Researcher: The target is a thioredoxin domain-containing protein from Limnohabitans.
Target sequence: MTDHLTHGPLHIACLCAEWCVICRSYAPLFQQMAAETPDHAWHWIDIEDHEDALPGIDIETFPTIVILDHQGLFCFAGTVEPRPDMLKRLVQSAQTGHLQLSPADAAPWMPVKTLLGLR
Starting minibinder: SNPEAIRLIRMTEERARLIIEYIREIERAIRNGEAGRRDMRRFAYRLDLMIRDLILGIRMLIRHLRENA

Structure prediction before any mutation:
């Protein structure tokens, strides 16, 4: 099996809110995933802590995952079922370079990239 | 009993409780003159997301009930 970890680290952000019941149960799963692959940058973002940076970002429901590659290109943005196997598959797809958003689909998520300090 | 159904019910109840509590908070802020235009947008934004979260929980419960009927 070819080592896909040579493609550089991903940035995986989970957009959530403290009042969200699903988020409360998802947080430990996200933390476990982060501990299993510490080479990636894992970000837990409470959207209410960042109102000025994320003004009315179009979240359908929680949890919402945003993945950028090491170059800052968007691999994924959207709602993900709160199960560890779903996030694992997304991360694997992004690592292989087979998952990328078009510029039009990425544009609404640019505030998240800016919040993470990526250009 | 069905422990999964009970768990889904309790999660749904908590989501509803949080919405009710937030609606009361909104009322208090408006009555106290403490809600500007930015606060009104924030109230609407959070309520919308809270409702979507509740609907998801109810749909999970409905699916479970149907699968065990």
């Amino acid at each position: 099996m070819t080592d896909h970890l040579t493609h550089g680290p991903l940035h995986i952000a989970c957009l959530c809110a403290e009042w969200c019941v699903i988020c409360r149960s998802y947080a430990p799963l996200f933390q476990q995933m982060a501990a299993e692959t510490p080479d990636h940058a894992w970000h837990w973002i409470d959207i209410e802590d960042h109102e000025d940076a994320l003004p009315g970002i179009d979240i359908e429901t929680f949890p919402t995952i945003v993945i950028l590659d090491h170059q800052g290109l968007f691999c994924f943005a959207g709602t993900v079922e709160p199960r560890p196997d779903m996030l694992k598959r997304l991360v694997q797809s992004a690592q292989t370079g087979h998952l990328q958003l078009s510029p039009a689909d990425a544009a609404p998520w640019m505030p998240v990239k800016t919040l993470l300090g990526l250009r | 009993s069905n422990p999964e159904a009970i768990r889904l019910i309790r999660m749904t109840e908590e989501r509803a409780r949080l919405i009710i509590e937030y609606i009361r908070e909104i009322e208090r802020a408006i009555r106290n003159g403490e809600a500007g235009r930015r606060d009104m947008r924030r109230f609407a934004y959070r309520l919308d997301l809270m409702i979507r979260d509740l609907i998801l929980g109810i749909r999970m419960l409905i699916r479970h009930l149907r699968e065990n009927a």

Modeller: All structures and binding outcomes here are computed, and none has been checked by experiment.

Researcher: Does binding get worse or better with R46N and L56F, both in the binder's second helix?

Modeller: Worse, most likely, as the mutant has no reliable predicted placement. In the starting design, Arg46 lies against target Trp19 and forms a salt bridge with Glu48, while Leu56 touches target Ile22. Asparagine is short and neutral, and phenylalanine needs more room, so either could be responsible. We keep the start as the working design.

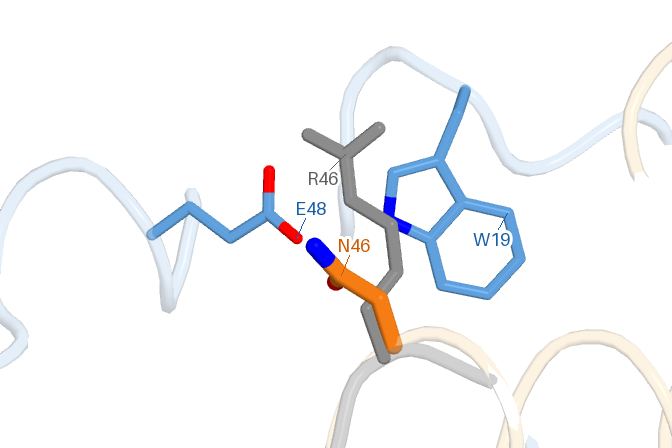
R46N near target Trp19 and Glu48, with the mutant overlaid on the earlier pose, the old side chain gray, the new orange and target residues blue. Dashes in these pictures mark polar contacts in a single prediction; only those that persist from model to model count as bonds in the text.

Researcher: Is binding preserved, improved or reduced following T12S and R15Q in the first helix?

Modeller: Greatly improved, the prediction says. Arg15 rests on target Val21 and Ile22, whereas Gln15 touches Val21 and hydrogen-bonds to the backbone of Trp19 and Val21. Binder Leu18 also gains contact with Trp19, though Arg46 loses its salt bridge. Position 12 has no stable contact either way, so glutamine's amide is the likelier cause, although it isn't isolated. This becomes the working design.

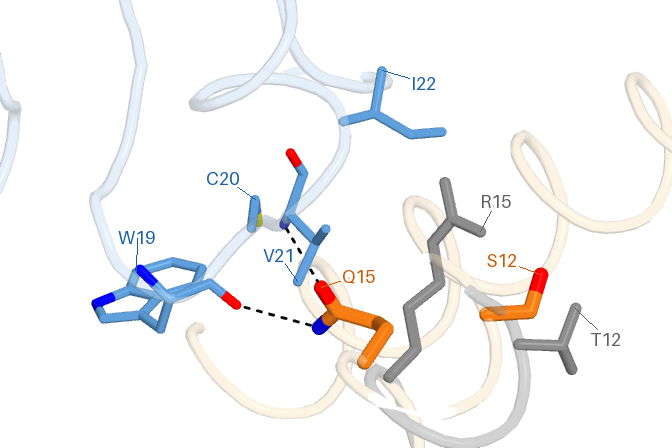
R15Q and T12S with target Trp19, Cys20, Val21 and Ile22.

Researcher: Say whether G57L, in the second helix, raises binding.

Modeller: It does, in the model. Gly57 only grazes target Ile22, while leucine packs against it, and binder Arg46 regains its bridge to Glu48. Covering a hydrophobic side chain probably helps, as may leucine's greater preference for helices. The working design takes Leu57.

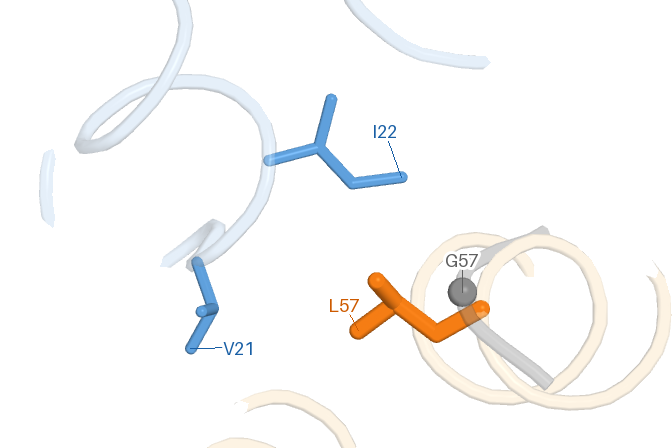
G57L beside target Val21 and Ile22.

Researcher: Is the Q15I mutant a weaker or stronger partner?

Modeller: Much weaker, by prediction. Isoleucine packs against target Trp19 and Val21, but its side chain cannot make glutamine's hydrogen bonds to their backbone. This lone change suggests that hydrophobic contact is a poor substitute for those bonds. Gln15 stays.

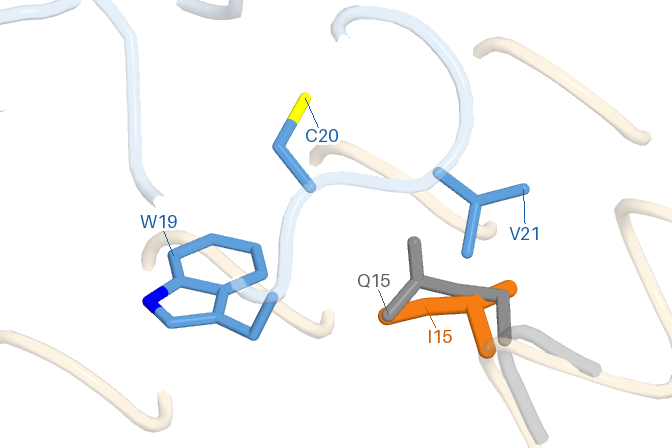
Q15I beside target Trp19, Cys20 and Val21.

Researcher: Do L49M and L57K, in the second helix, make binding worse or better?

Modeller: Far worse, most likely. Met49 keeps leucine's contacts with target Trp19, Ile59 and Phe62 and adds Thr61. Lys57 still touches target Ile22, but binder Leu56 no longer does. Methionine's flexibility or lysine's charge beside a hydrophobic residue could be costly, and we can't separate them. Both leucines remain.

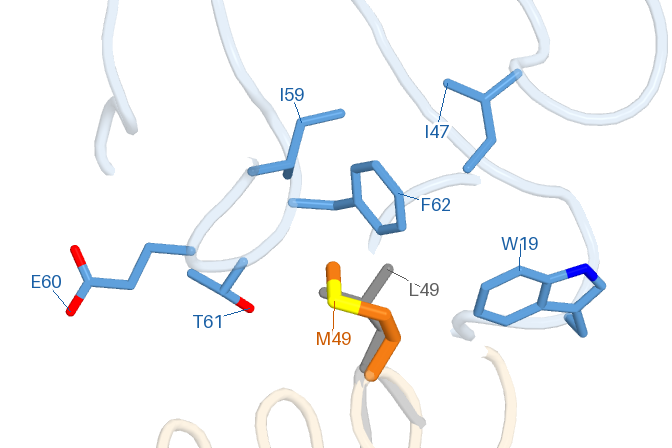
L49M among target Trp19, Ile47, Ile59, Glu60, Thr61 and Phe62.

Researcher: Do R46W and D53Y preserve, improve or reduce binding?

Modeller: They are predicted to reduce it sharply, leaving no dependable bound arrangement. In the working design, second-helix Asp53 sits against target Cys20 and Ile22 and hydrogen-bonds to the Val21 backbone. Tyrosine may be too large there, and tryptophan cannot replace Arg46's charge opposite target Glu48. We take neither.

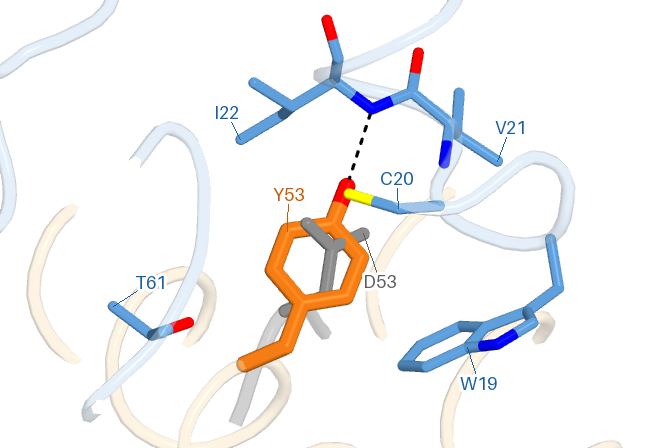
D53Y with target Trp19, Cys20, Val21, Ile22 and Thr61.

Researcher: Does Y45V, in the second helix, raise binding?

Modeller: It doesn't; predicted binding is about flat. Tyr45 touches target Ile47 and Gly56 and hydrogen-bonds to the Ile57 backbone, while valine makes no lasting contact. Those interactions apparently contribute little overall. With nothing gained, we keep Tyr45.

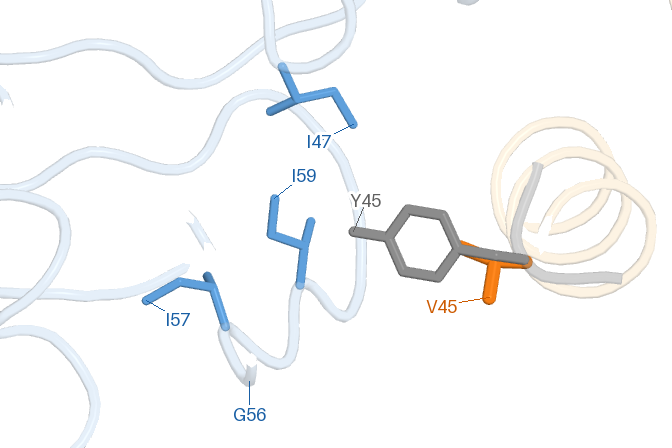
Y45V near target Ile47, Gly56, Ile57 and Ile59.

Researcher: Does R46V alone make a weaker or stronger partner?

Modeller: Weaker, the model suggests. Valine still touches target Trp19, but the bridge to Glu48 goes, as does binder Asp53's hydrogen bond to Val21. Arginine probably suits this spot because its long stem lies against the ring while its charged tip reaches the acid. Arg46 stays.

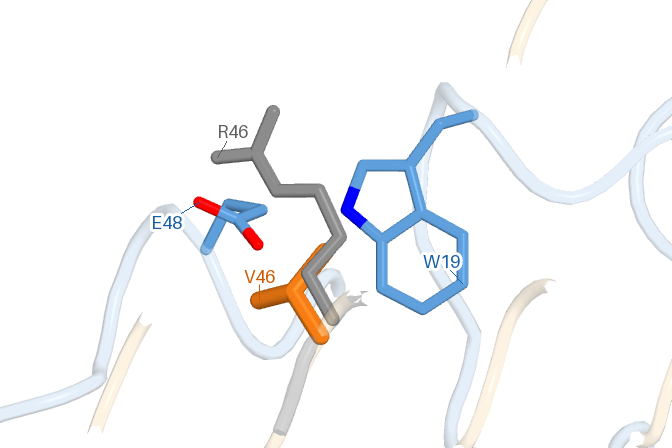
R46V beside target Trp19 and Glu48.

Researcher: Does binding get worse or better with L18A in the first helix and R42L in the second?

Modeller: Much worse, most likely. Leu18 packs against target Trp19, which alanine fails to reach, and binder Gln15 loses its bond to the Trp19 backbone. Position 42 only brushes target Glu51 before and after. That points toward the trimmed leucine, without proving it. The working design stands.

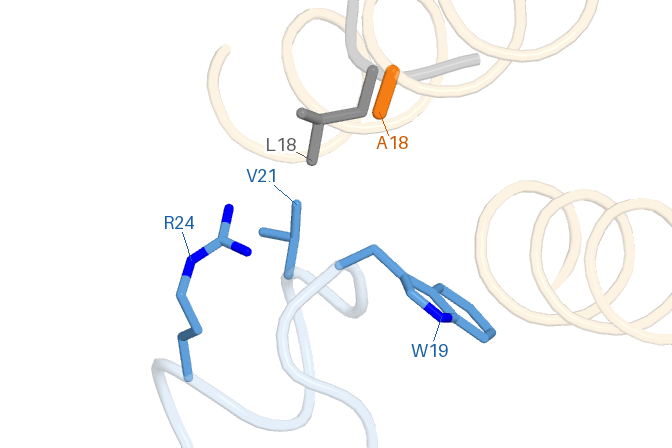
L18A near target Trp19, Val21 and Arg24.

Researcher: Is binding preserved, improved or reduced with M11H and Q15F in the first helix?

Modeller: Heavily reduced, in the prediction, which finds no convincing fit. Met11 and Gln15 both rest on target Val21 in the working design. Phenylalanine, like isoleucine, cannot supply glutamine's hydrogen bonds, and histidine swaps a flexible hydrophobic chain for a polar ring. Either might hurt, and both are dropped.

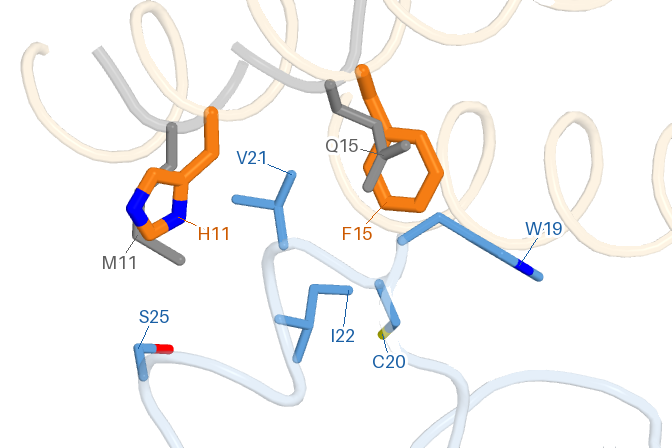
Q15F and M11H with target Trp19, Cys20, Val21, Ile22 and Ser25.

Researcher: Say whether E14V in the first helix and R52N in the second raise binding.

Modeller: They don't; they lower predicted binding a great deal. Val14 keeps glutamate's contact with target Val21 but loses the salt bridge to Arg24. Asn52, like arginine, bonds to the target's Glu60 backbone and touches Thr61. The lost bridge is the visible suspect, though both new residues are also poorer helix formers. Neither is kept.

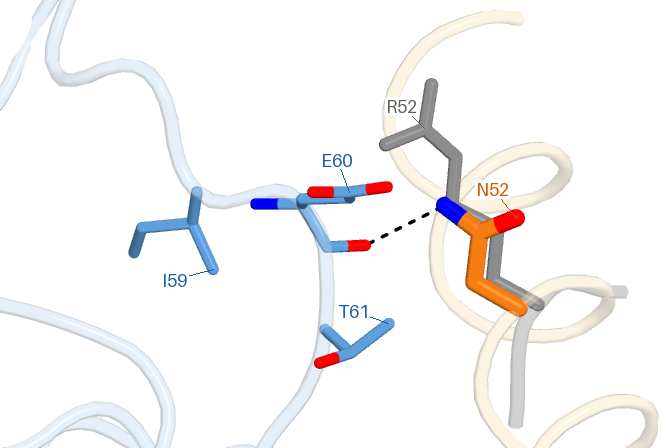
R52N beside target Ile59, Glu60 and Thr61.

Researcher: Is the mutant with D53S and L56F a weaker or stronger partner?

Modeller: Stronger, according to the model. Ser53 trades aspartate's contacts with target Cys20, Val21 and Ile22 for a hydrogen bond to Thr61 involving backbone. Phe56 keeps leucine's contact with target Ile22 and extends across Thr61, Thr79, Glu81 and Pro82. Binder Arg7 also gains a bond to target Ser25. The small serine may let the ring settle, but credit belongs to the pair, which joins the working design. So L56F is tolerable here, despite its earlier result alongside R46N.

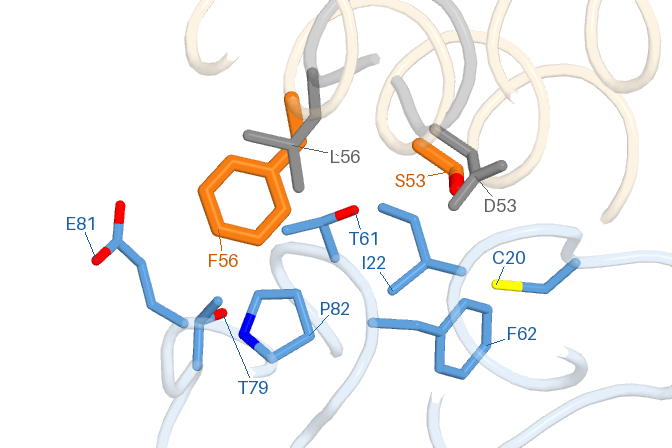
L56F and D53S with target Cys20, Ile22, Thr61, Phe62, Thr79, Glu81 and Pro82.

Researcher: Do E14Y and L57Y make binding worse or better?

Modeller: Far worse, most likely. Tyr14 still touches target Val21, but its link to Arg24 is now a hydrogen bond without charge pairing. Tyr57 keeps contact with target Ile22 and bonds to its backbone. Binder Arg7 and Met11 both lose target Ser25, so the rings may displace the first helix. Glu14 and Leu57 stay.

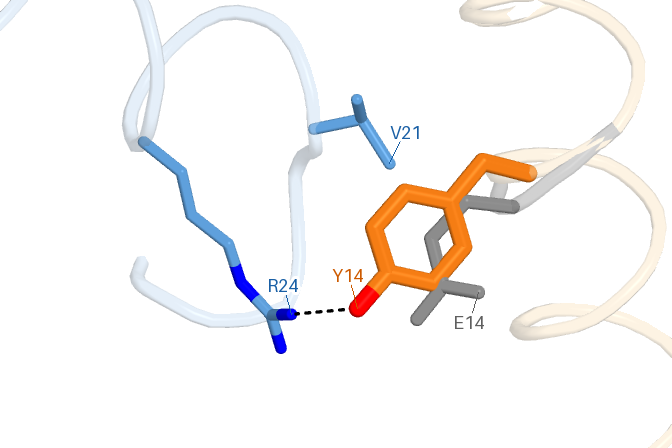
E14Y beside target Val21 and Arg24.

Researcher: Does M11V preserve, improve or reduce binding?

Modeller: The computed result is a large reduction. Met11 now spans target Val21, Ile22 and Ser25, whereas valine reaches only Val21. Being hydrophobic is apparently not enough here without methionine's length and flexibility. We keep Met11.

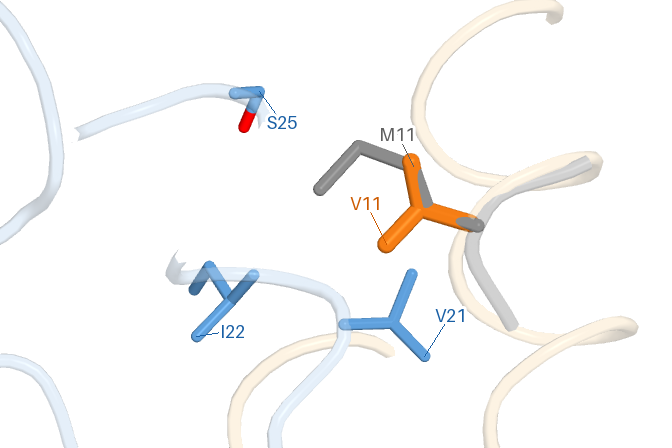
M11V beside target Val21, Ile22 and Ser25.

Researcher: Do L57E and R63Y, in the second helix, raise binding?

Modeller: They don't; they are expected to lower it. Glu57 still touches target Ile22, but brings a charge to a hydrophobic contact. Tyr63 makes no persistent contact, giving up arginine's bridge to target Glu81, though also its unfavorable closeness to Arg83. Either change could explain the decline, and neither carries forward.

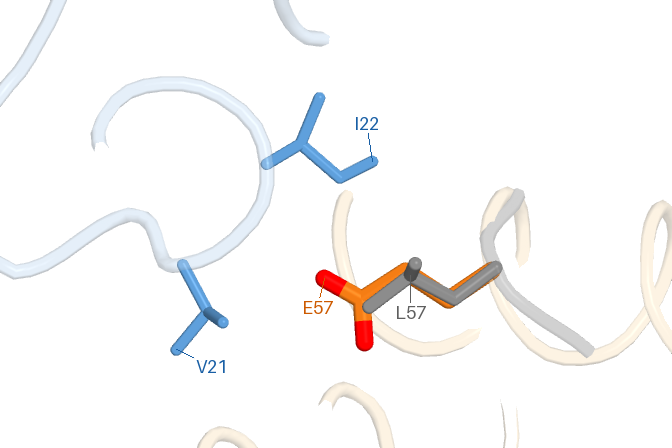
L57E beside target Val21 and Ile22.

Researcher: Do R52K and M60A, also in that helix, give a weaker or stronger partner?

Modeller: Weaker, the prediction indicates. Arg52 hydrogen-bonds to the backbone of target Ile59 and Glu60, while lysine only skims Glu60 and Thr61, so keeping the charge doesn't keep the bonds. Ala60 loses methionine's contact with target Pro82. Both losses plausibly matter, and the working design is unchanged.

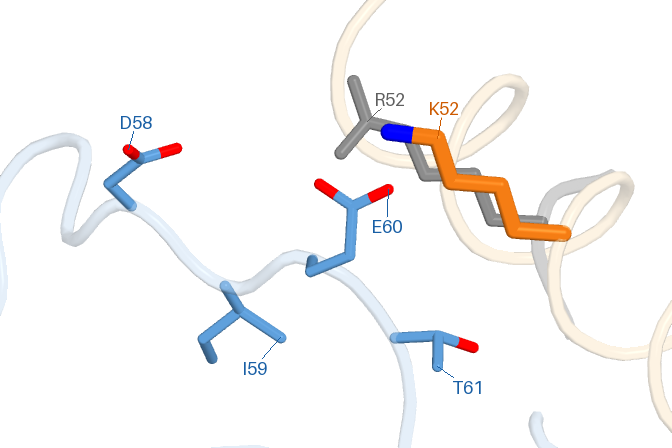
R52K near target Asp58, Ile59, Glu60 and Thr61.

Researcher: Does binding get worse or better with R46H and S53F?

Modeller: Much worse, most likely, with no trustworthy modelled complex. Histidine is shorter than Arg46 and mostly neutral, so it is unlikely to bridge to target Glu48. Phenylalanine may crowd the spot where Ser53 meets target Thr61. Both rings tried at position 53 come with a change at 46, so crowding remains an inference. We keep neither change.

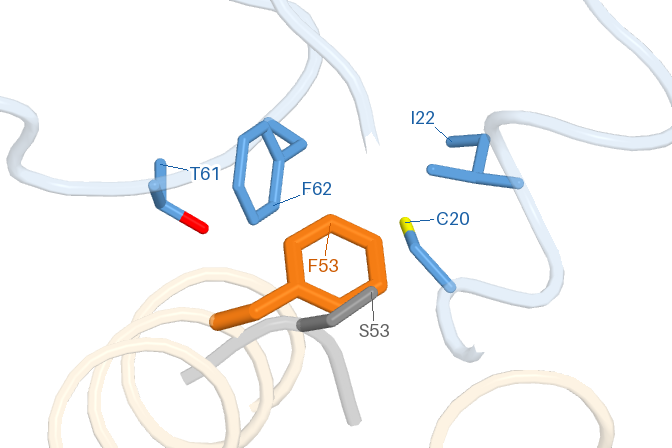
S53F with target Cys20, Ile22, Thr61 and Phe62.

Researcher: Which design is best overall?

Modeller: The working design, carrying T12S, R15Q, D53S, L56F and G57L. Its modelled interface is confident, and its predicted binding is far better than the start's.
Final sequence: SNPEAIRLIRMSEEQARLIIEYIREIERAIRNGEAGRRDMRRFAYRLDLMIRSLIFLIRMLIRHLRENA

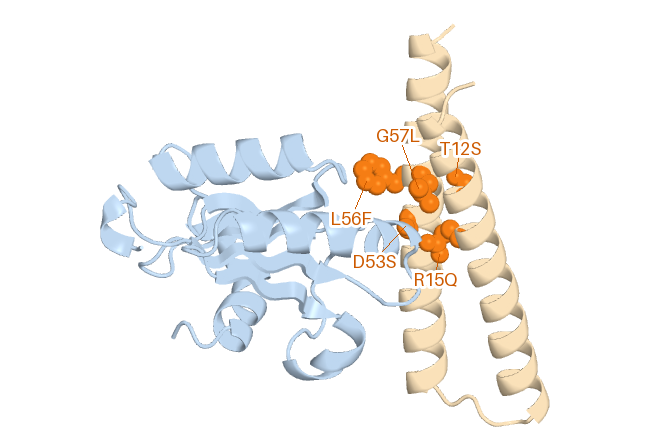
The final complex, with the target pale blue, the binder pale orange and side chains that differ from the start as orange spheres.

Researcher: What does this target want from a binder?

Modeller: The predictions favor hydrophobic cover around target Trp19, Val21 and Ile22, together with well-placed polar groups. Single changes give the clearest evidence: binder position 11 favors long, flexible methionine, 15 a glutamine that bonds to target backbone, 46 an arginine spanning Trp19 and Glu48, and 57 leucine against Ile22.

Paired changes suggest keeping binder Leu18 and Leu49 against Trp19, and small Ser53 with aromatic Phe56, which reaches toward target Pro82. They also support binder Glu14 opposite target Arg24, binder Arg52 along the target's Ile59 and Glu60 backbone, and, more tentatively, binder Met60 and Arg63 by target Pro82 and Glu81. Binder Tyr45 seems dispensable.

The predictions argue against shortening binder Met11, making position 15 hydrophobic or removing the charge at 46. With less certainty, they discourage losing the acid at 14, large rings at 53 and charges at 57.